The target is a thioredoxin domain-containing protein from Streptomyces.

Target sequence: MDPGAREKAPALAGEDLDGRAVSLAGFHGQVVVLNVWGSWCAPCRAEADDLERLSRQTRGEGVRFLGINTRDRDRAAAQSFVRAHEVSFPSLHDPDGELLLRFPPAALNPQAIPSTLVIDRRGRIAVSIGGAVTAGQLRPLLDRVVEEGEG

Starting binder: GYTFSIYLQKNPFGKWQLAAFLEKDGDEVLEFVYIPGKGIRIKVKEENIKIEDEEDSIEIISKGEDFIELRVHKKMNLEEIIDFLKELVKLIEQ

Modelled complex:
């Protein structure tokens, strides 16, 4: 999506799965890959290793990954998922799905999990992908946003 | 012991998906994923899986129109777990 057509991402703040404070605003100036997932979600499990690999590969390029863990009533299941897939990036804990409802409907369907969004350096939604994604599908889109520079 | 969890959920196209995993002491030792159109993916992290659950039951933890969460309390080895899950996939494909 062209930069001028981009909507601002909503305010996203809360605790990660370990109880530490995390906010999207804390990543301003970096490109953020947001990933909406749940431990219950089959296609989330299918994409997890690709997302982790891409996260590690792009960390030195001004890219940060931030998960939104939704609809896990007990965070223990989400933590088990994170350990099983060796996920290195934090996730906001959103057991009731309230963070998802803050997005414009065109940007995120809260019933279409997983969803992956790329947030540009100015906090605007540049890419939105419903359904599982591979590193090969995501990397070119991510690179385009990174190359915009917007410094 | 082991905890054997199964999640069934409809995708936006009305087709059922399945995620199942077996936990030992809070860590996953088996993951089974079925996605319509993509098939079955299995990850096994422990060679000698053998559930010693005497209850022989399937508990419905939660249920809605588009999802079912199950906890399985059955004595099973790895082969039996995979066969059980494959039979469940056949049922949801109908």
């Amino acid at each position: 999506m062209d930069p001028g057509a981009r909507e601002k991402a909503p305010a996203l703040a809360g605790e990660d799965l370990d109880g530490r404070a995390v906010s999207l605003a804390g990543f301003h100036g970096q490109v953020v890959v947001l990933n909406v997932w749940g431990s219950w979600c089959a296609p989330c499990r299918a994409e997890a290793d690709d997302l982790e690999r891409l996260s590690r590969q792009t960390r030195g390029e001004g890219v940060r990954f931030l998960g939104i863990n939704t609809r896990d009533r007990d965070r223990a299941a989400a933590q088990s998922f994170v350990r099983a897939h060796e996920v290195s990036f934090p996730s906001l804990h959103d057991p009731d799905g309230e963070l998802l409802l803050r997005f414009p409907p065109a940007a995120l369907n809260p019933q279409a999990i997983p969803s992956t969004l790329v947030i540009d350096r100015r906090g605007r939604i540049a890419v939105s992908i419903g359904g599982a994604v591979t590193a090969g599908q995501l990397r070119p889109l991510l690179d385009r946003v990174v190359e915009e520079g917007e410094g | 012991g082991y905890t054997f969890s199964i999640y069934l959920q409809k995708n936006p196209f009305g087709k059922w998906q399945l995620a199942a995993f077996l936990e030992k002491d809070g860590d996953e030792v088996l993951e089974f994923v079925y996605i319509p159109g993509k098939g079955i993916r299995i990850k096994v992290k422990e060679e000698n899986i053998k559930i010693e659950d005497e209850e022989d039951s399937i508990e419905i933890i939660s249920k809605g129109e588009d999802f079912i969460e199950l906890r399985v309390h059955k004595k099973m080895n790895l082969e039996e777990i995979i066969d059980f899950l494959k039979e469940l996939v056949k049922l949801i494909e109908q």

All structures and binding outcomes here are computed predictions, not measurements.

## Trial 1: Leu18, Phe21, Lys43

The starting binder is the first reference. Its Leu18 grazes target Ala42, Phe21 rests against target Arg45, and Lys43 forms a salt bridge with target Asp49. With arginine in place of Leu18, alanine in place of Phe21 and proline in place of Lys43, is tighter binding expected?

Prediction: No, it binds far less tightly, with no reliable placement on the target. Lost contacts or a proline-distorted strand could be responsible.

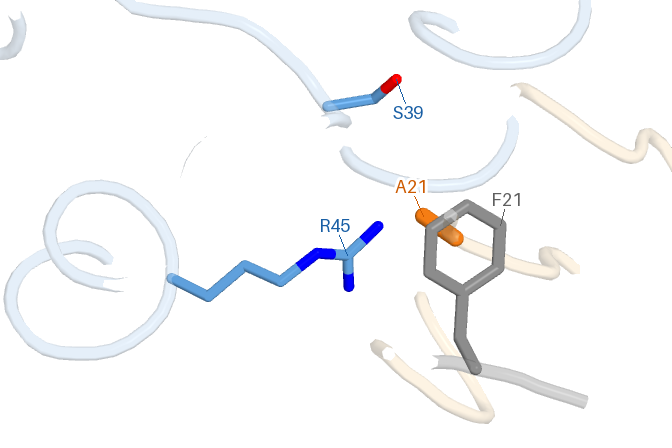
Alanine (orange) in place of Phe21 (gray), with target Ser39 and Arg45 (blue). In every panel, a dashed line is a polar contact in that particular model; the description keeps to bonds found in a majority of the models.

## Trial 2: Glu31

Binder Glu31 lies against target Arg45, forms a salt bridge with it and hydrogen-bonds to target His85. Does lysine in place of Glu31 make modelled binding tighter or looser?

Prediction: Much looser. No convincing complex emerges, probably because a positive side chain now faces the arginine that the acid attracted.

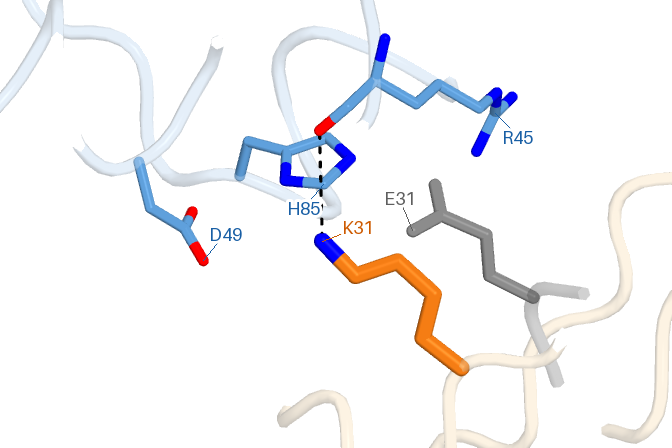
Lysine in place of Glu31, with target Arg45, Asp49 and His85.

## Trial 3: Glu28

Binder Glu28 also pairs with target Arg45 and touches target Ala84. With arginine in place of Glu28, how does predicted affinity compare?

Prediction: It falls far short of the reference. Docking becomes uncertain, suggesting that target Arg45 favors this second acidic partner too.

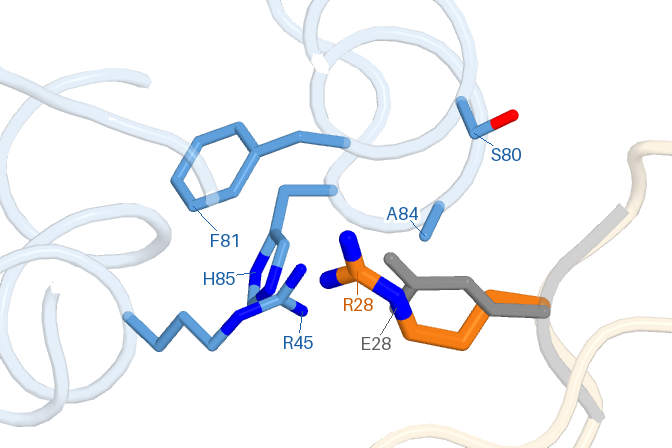
Arginine in place of Glu28, with target Arg45, Ser80 and Ala84.

## Trial 4: Gln17, Glu31, Ile35

Binder Gln17 and Ile35 meet target Pro43, Ile35 also covers target Ala42, and Glu31 engages target Arg45 and His85. Do glutamate in place of Gln17, arginine in place of Glu31 and glutamine in place of Ile35 strengthen the predicted hold?

Prediction: No, binding gets much weaker. The charge reversal at 31 may suffice, though added polarity probably suits the target's nonpolar alanine and proline poorly.

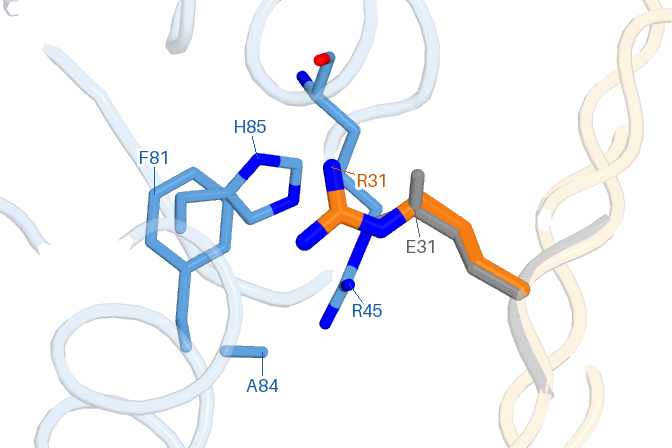
Arginine in place of Glu31, with target Arg45 and His85.

## Trial 5: Gly26

The backbone of Gly26, in a binder loop, hydrogen-bonds to target Ser80 and Arg83. Is alanine in place of Gly26 expected to tighten binding?

Prediction: No, it binds about as tightly. Both bonds persist, so a methyl group seems tolerable here. The reference keeps glycine.

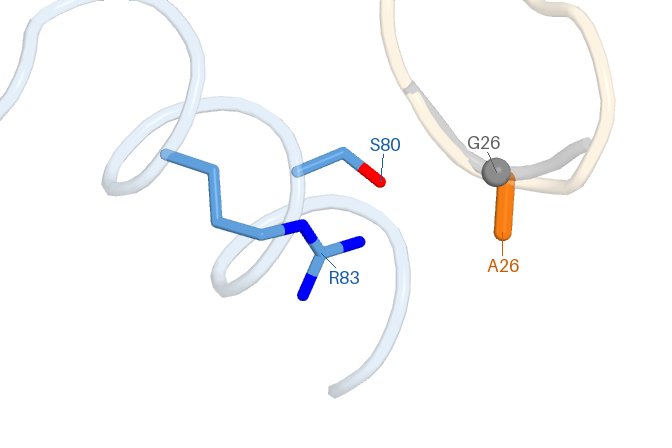
Alanine in place of Gly26, with target Ser80 and Arg83.

## Trial 6: Tyr7

Tyr7, on the binder's first strand, leans on target Trp40. With histidine in place of Tyr7, is computed binding tighter or looser?

Prediction: Far looser, with no dependable bound arrangement. The smaller, more polar ring probably covers the tryptophan less well.

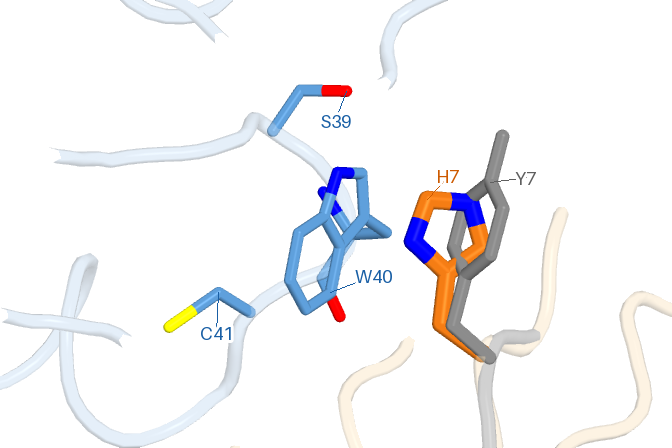
Histidine in place of Tyr7, with target Ser39, Trp40 and Cys41.

## Trial 7: Gly26, Asp27, Glu31

Binder Gly26 bonds to target Ser80 and Arg83, while Asp27 and Glu31 form salt bridges with target Arg83 and Arg45, respectively. How does predicted affinity fare with arginine in place of Gly26, lysine in place of Asp27 and alanine in place of Glu31?

Prediction: It drops far below the reference. Removing acids and adding positive charges beside target arginines likely hurts, though the replacements' shares are unknown.

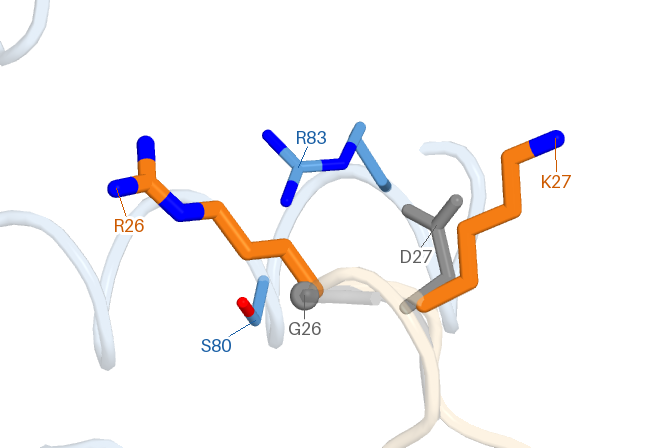
Arginine in place of Gly26 and lysine in place of Asp27, with target Ser80 and Arg83.

## Trial 8: Ser62

Ser62, on the binder's fifth strand, only brushes target Arg73. Does alanine in place of Ser62 strengthen modelled binding?

Prediction: No, it weakens greatly, and the binder's placement becomes uncertain. So marginal a contact does not explain the loss.

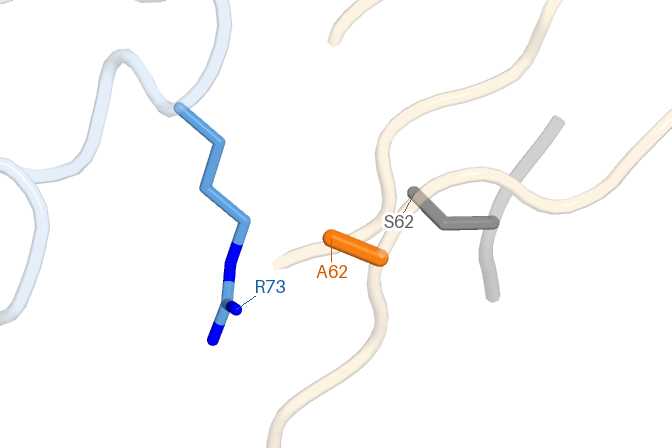
Alanine in place of Ser62, with target Arg73.

## Trial 9: Pro12, Leu18, Glu31

Binder Pro12 touches target Ala112, Leu18 skims target Ala42, and Glu31 holds target Arg45 and His85. With methionine in place of Pro12, asparagine in place of Leu18 and tryptophan in place of Glu31, is tighter binding expected?

Prediction: No, it binds much less tightly. Trading the acid for a bulky neutral ring is a plausible cause, but the other replacements may contribute.

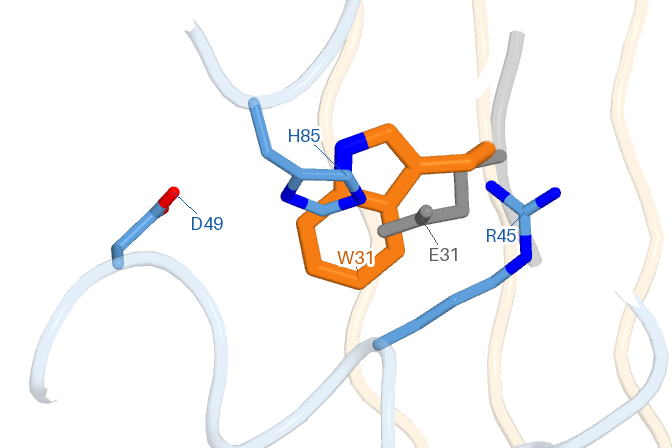
Tryptophan in place of Glu31, with target Arg45, Asp49 and His85.

## Trial 10: Arg41

Arg41, on the binder's fourth strand, just reaches target Ala46. Does glutamine in place of Arg41 make predicted binding tighter or looser?

Prediction: Tighter than the reference. Glutamine's contact is similarly faint, so the gain may come from carrying less positive charge near target Arg45. This variant becomes the reference.

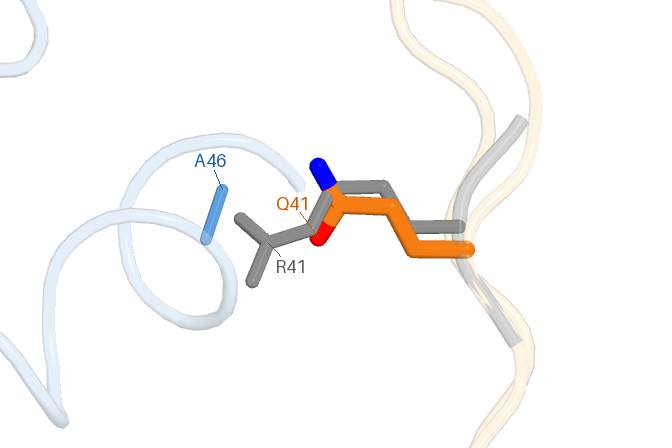
Glutamine in place of Arg41, with target Ala46.

## Trial 11: Glu28

Binder Glu28 pairs with target Arg45 and now rests against target Ser80 as well as Ala84. How does computed affinity compare with lysine in place of Glu28?

Prediction: It falls far short of the reference. As with arginine here, attraction probably turns into repulsion.

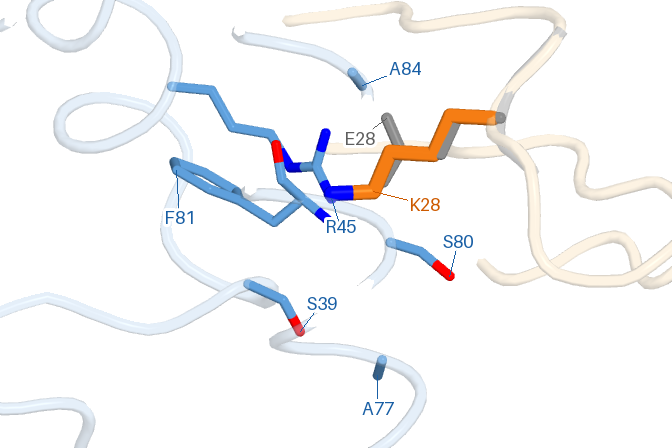
Lysine in place of Glu28, with target Arg45, Ser80 and Ala84.

## Trial 12: Glu31

Glu31 reaches from the binder's third strand to target Arg45 and His85. Does alanine in place of Glu31 strengthen the modelled hold?

Prediction: No, binding gets much weaker. Alanine adds no positive charge, so simply losing glutamate's charge and contacts appears enough to undo the interface.

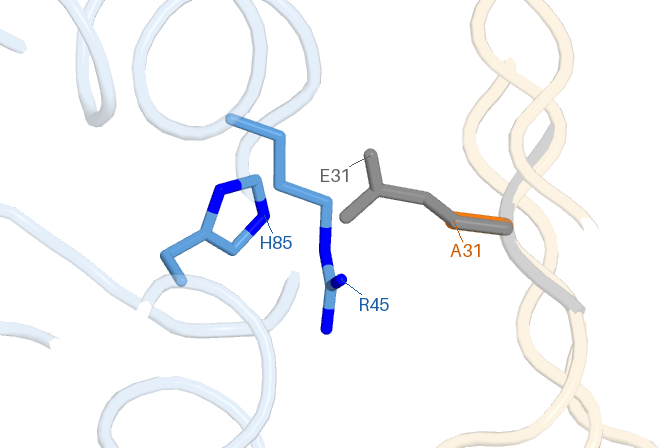
Alanine in place of Glu31, with target Arg45 and His85.

## Trial 13: Asp27, Lys45, Glu69

Binder Asp27 and Glu69 form salt bridges with target Arg83 and Arg73, respectively, and binder Lys45 hydrogen-bonds to target Ala84's backbone. Are proline in place of Asp27, aspartate in place of Lys45 and methionine in place of Glu69 expected to tighten binding?

Prediction: No, it loosens greatly. None of the new side chains can reproduce the old bonds, which may explain the combined loss.

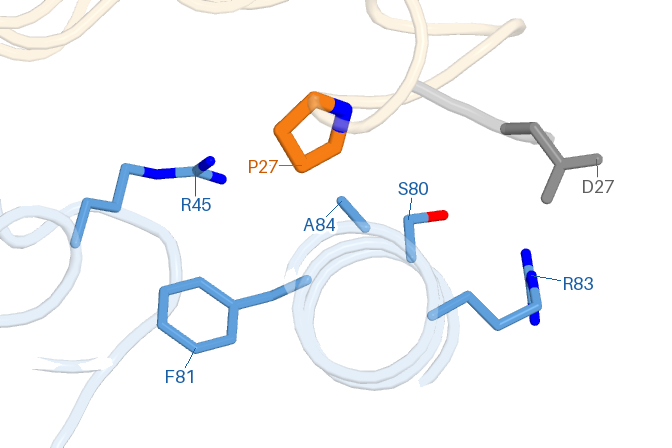
Proline in place of Asp27, with target Ser80, Arg83 and Ala84.

## Trial 14: Leu18, Glu46, Ile51

Binder Leu18 grazes target Ala42, while binder loop residues Glu46 and Ile51 make no consistent target contact. With methionine in place of Leu18, aspartate in place of Glu46 and methionine in place of Ile51, is modelled binding tighter or looser?

Prediction: Tighter. Contacts at these positions stay much the same, but binder Lys43 gains a hydrogen bond to target His85, suggesting an indirect effect. No single replacement can be credited, and all three join the reference.

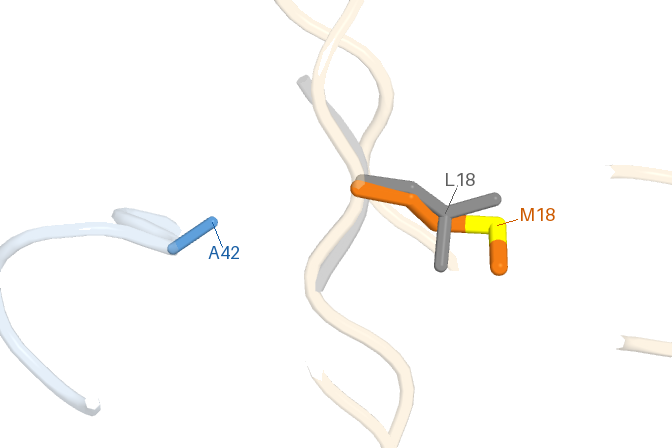
Methionine in place of Leu18, with target Ala42.

## Trial 15: Glu28

Binder Glu28 still contacts target Arg45, Ser80 and Ala84. How does lysine in place of Glu28 affect the updated reference's predicted affinity?

Prediction: The variant falls far short. Gains elsewhere apparently cannot offset reversing this charge.

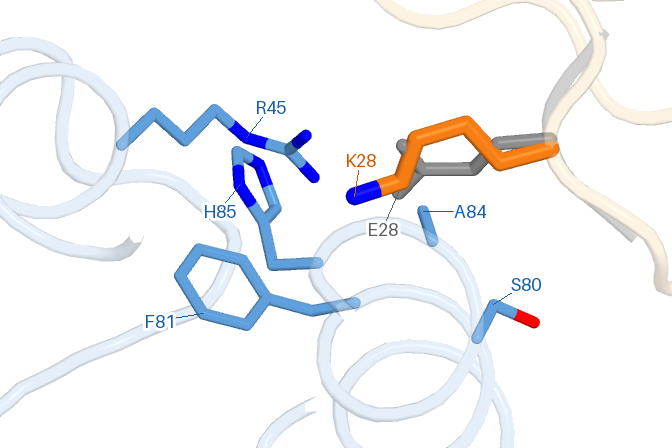
Lysine in place of Glu28, with target Arg45, Ser80 and Ala84.

## Trial 16: Glu23

Glu23, on the binder's second strand, hydrogen-bonds to target Ser80. Does isoleucine in place of Glu23 strengthen computed binding?

Prediction: Yes, it strengthens binding, although isoleucine only brushes the serine. The hydrogen bond seems dispensable, and a beta-branched side chain may steady the strand. The reference takes Ile23.

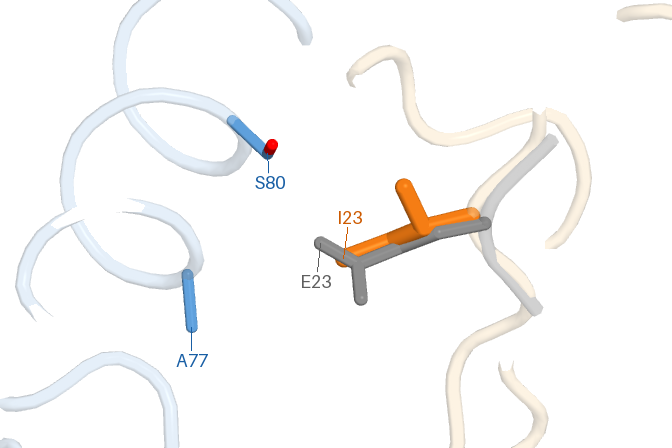
Isoleucine in place of Glu23, with target Ala77 and Ser80.

## Trial 17: Phe21, Ile23, Tyr34

Binder Phe21 lies against target Arg45, while Ile23 and Tyr34 lightly touch target Ser80 and Ala42, respectively. With isoleucine in place of Phe21, arginine in place of Ile23 and phenylalanine in place of Tyr34, is tighter binding expected?

Prediction: No, it binds far less tightly. Losing the ring against target Arg45 or adding positive charge nearby could be responsible, but neither is tested alone.

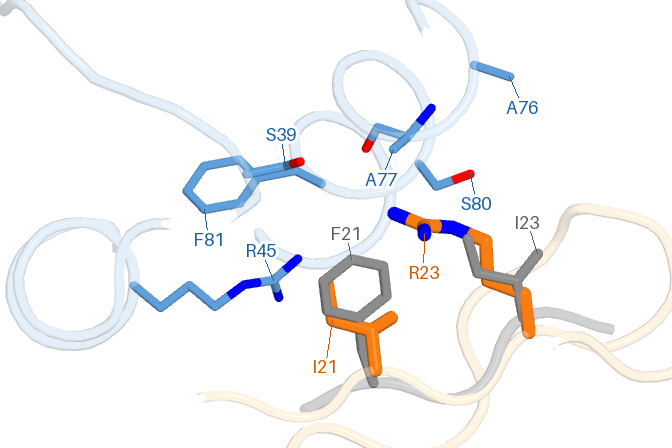
Isoleucine in place of Phe21 and arginine in place of Ile23, with target Arg45 and Ser80.

## What the predictions favor

The best design comes from trial 16, carries Met18, Ile23, Gln41, Asp46 and Met51, and is predicted to bind far better than the start.

Final binder: GYTFSIYLQKNPFGKWQMAAFLIKDGDEVLEFVYIPGKGIQIKVKDENIKMEDEEDSIEIISKGEDFIELRVHKKMNLEEIIDFLKELVKLIEQ

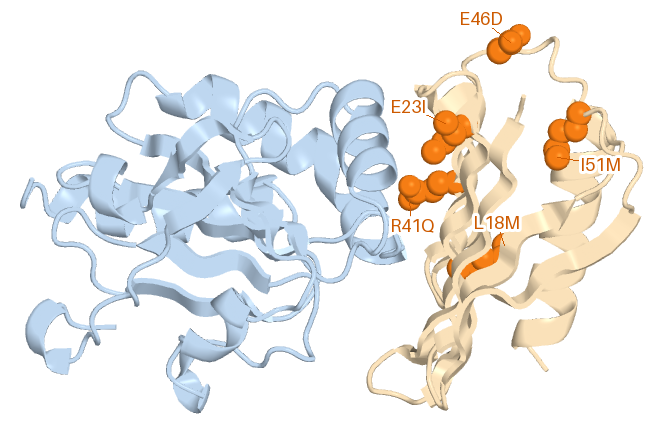
The final complex, with the target pale blue, the binder pale orange and replaced side chains as orange spheres.

Above all, the predictions favor glutamates at binder positions 28 and 31, facing target Arg45, and tyrosine at 7 against target Trp40. Position 26 bonds through its backbone and accepts glycine or alanine.

Other retained contacts are not tested singly. Nonpolar binder Ala19, Val33 and Ile35 cover the target's Ala42–Pro43 patch, and aromatic Phe21 meets target Arg45. Binder Asp27 and Lys43 complement the charges of target Arg83 and Asp49, while binder Lys45 bonds to target Ala84's backbone.

Predicted gains come from the margins, including uncharged side chains at binder positions 23 and 41. The predictions argue against positive charge at 28 or 31, removing the acid at 31, histidine at 7 and, for unclear reasons, alanine at 62.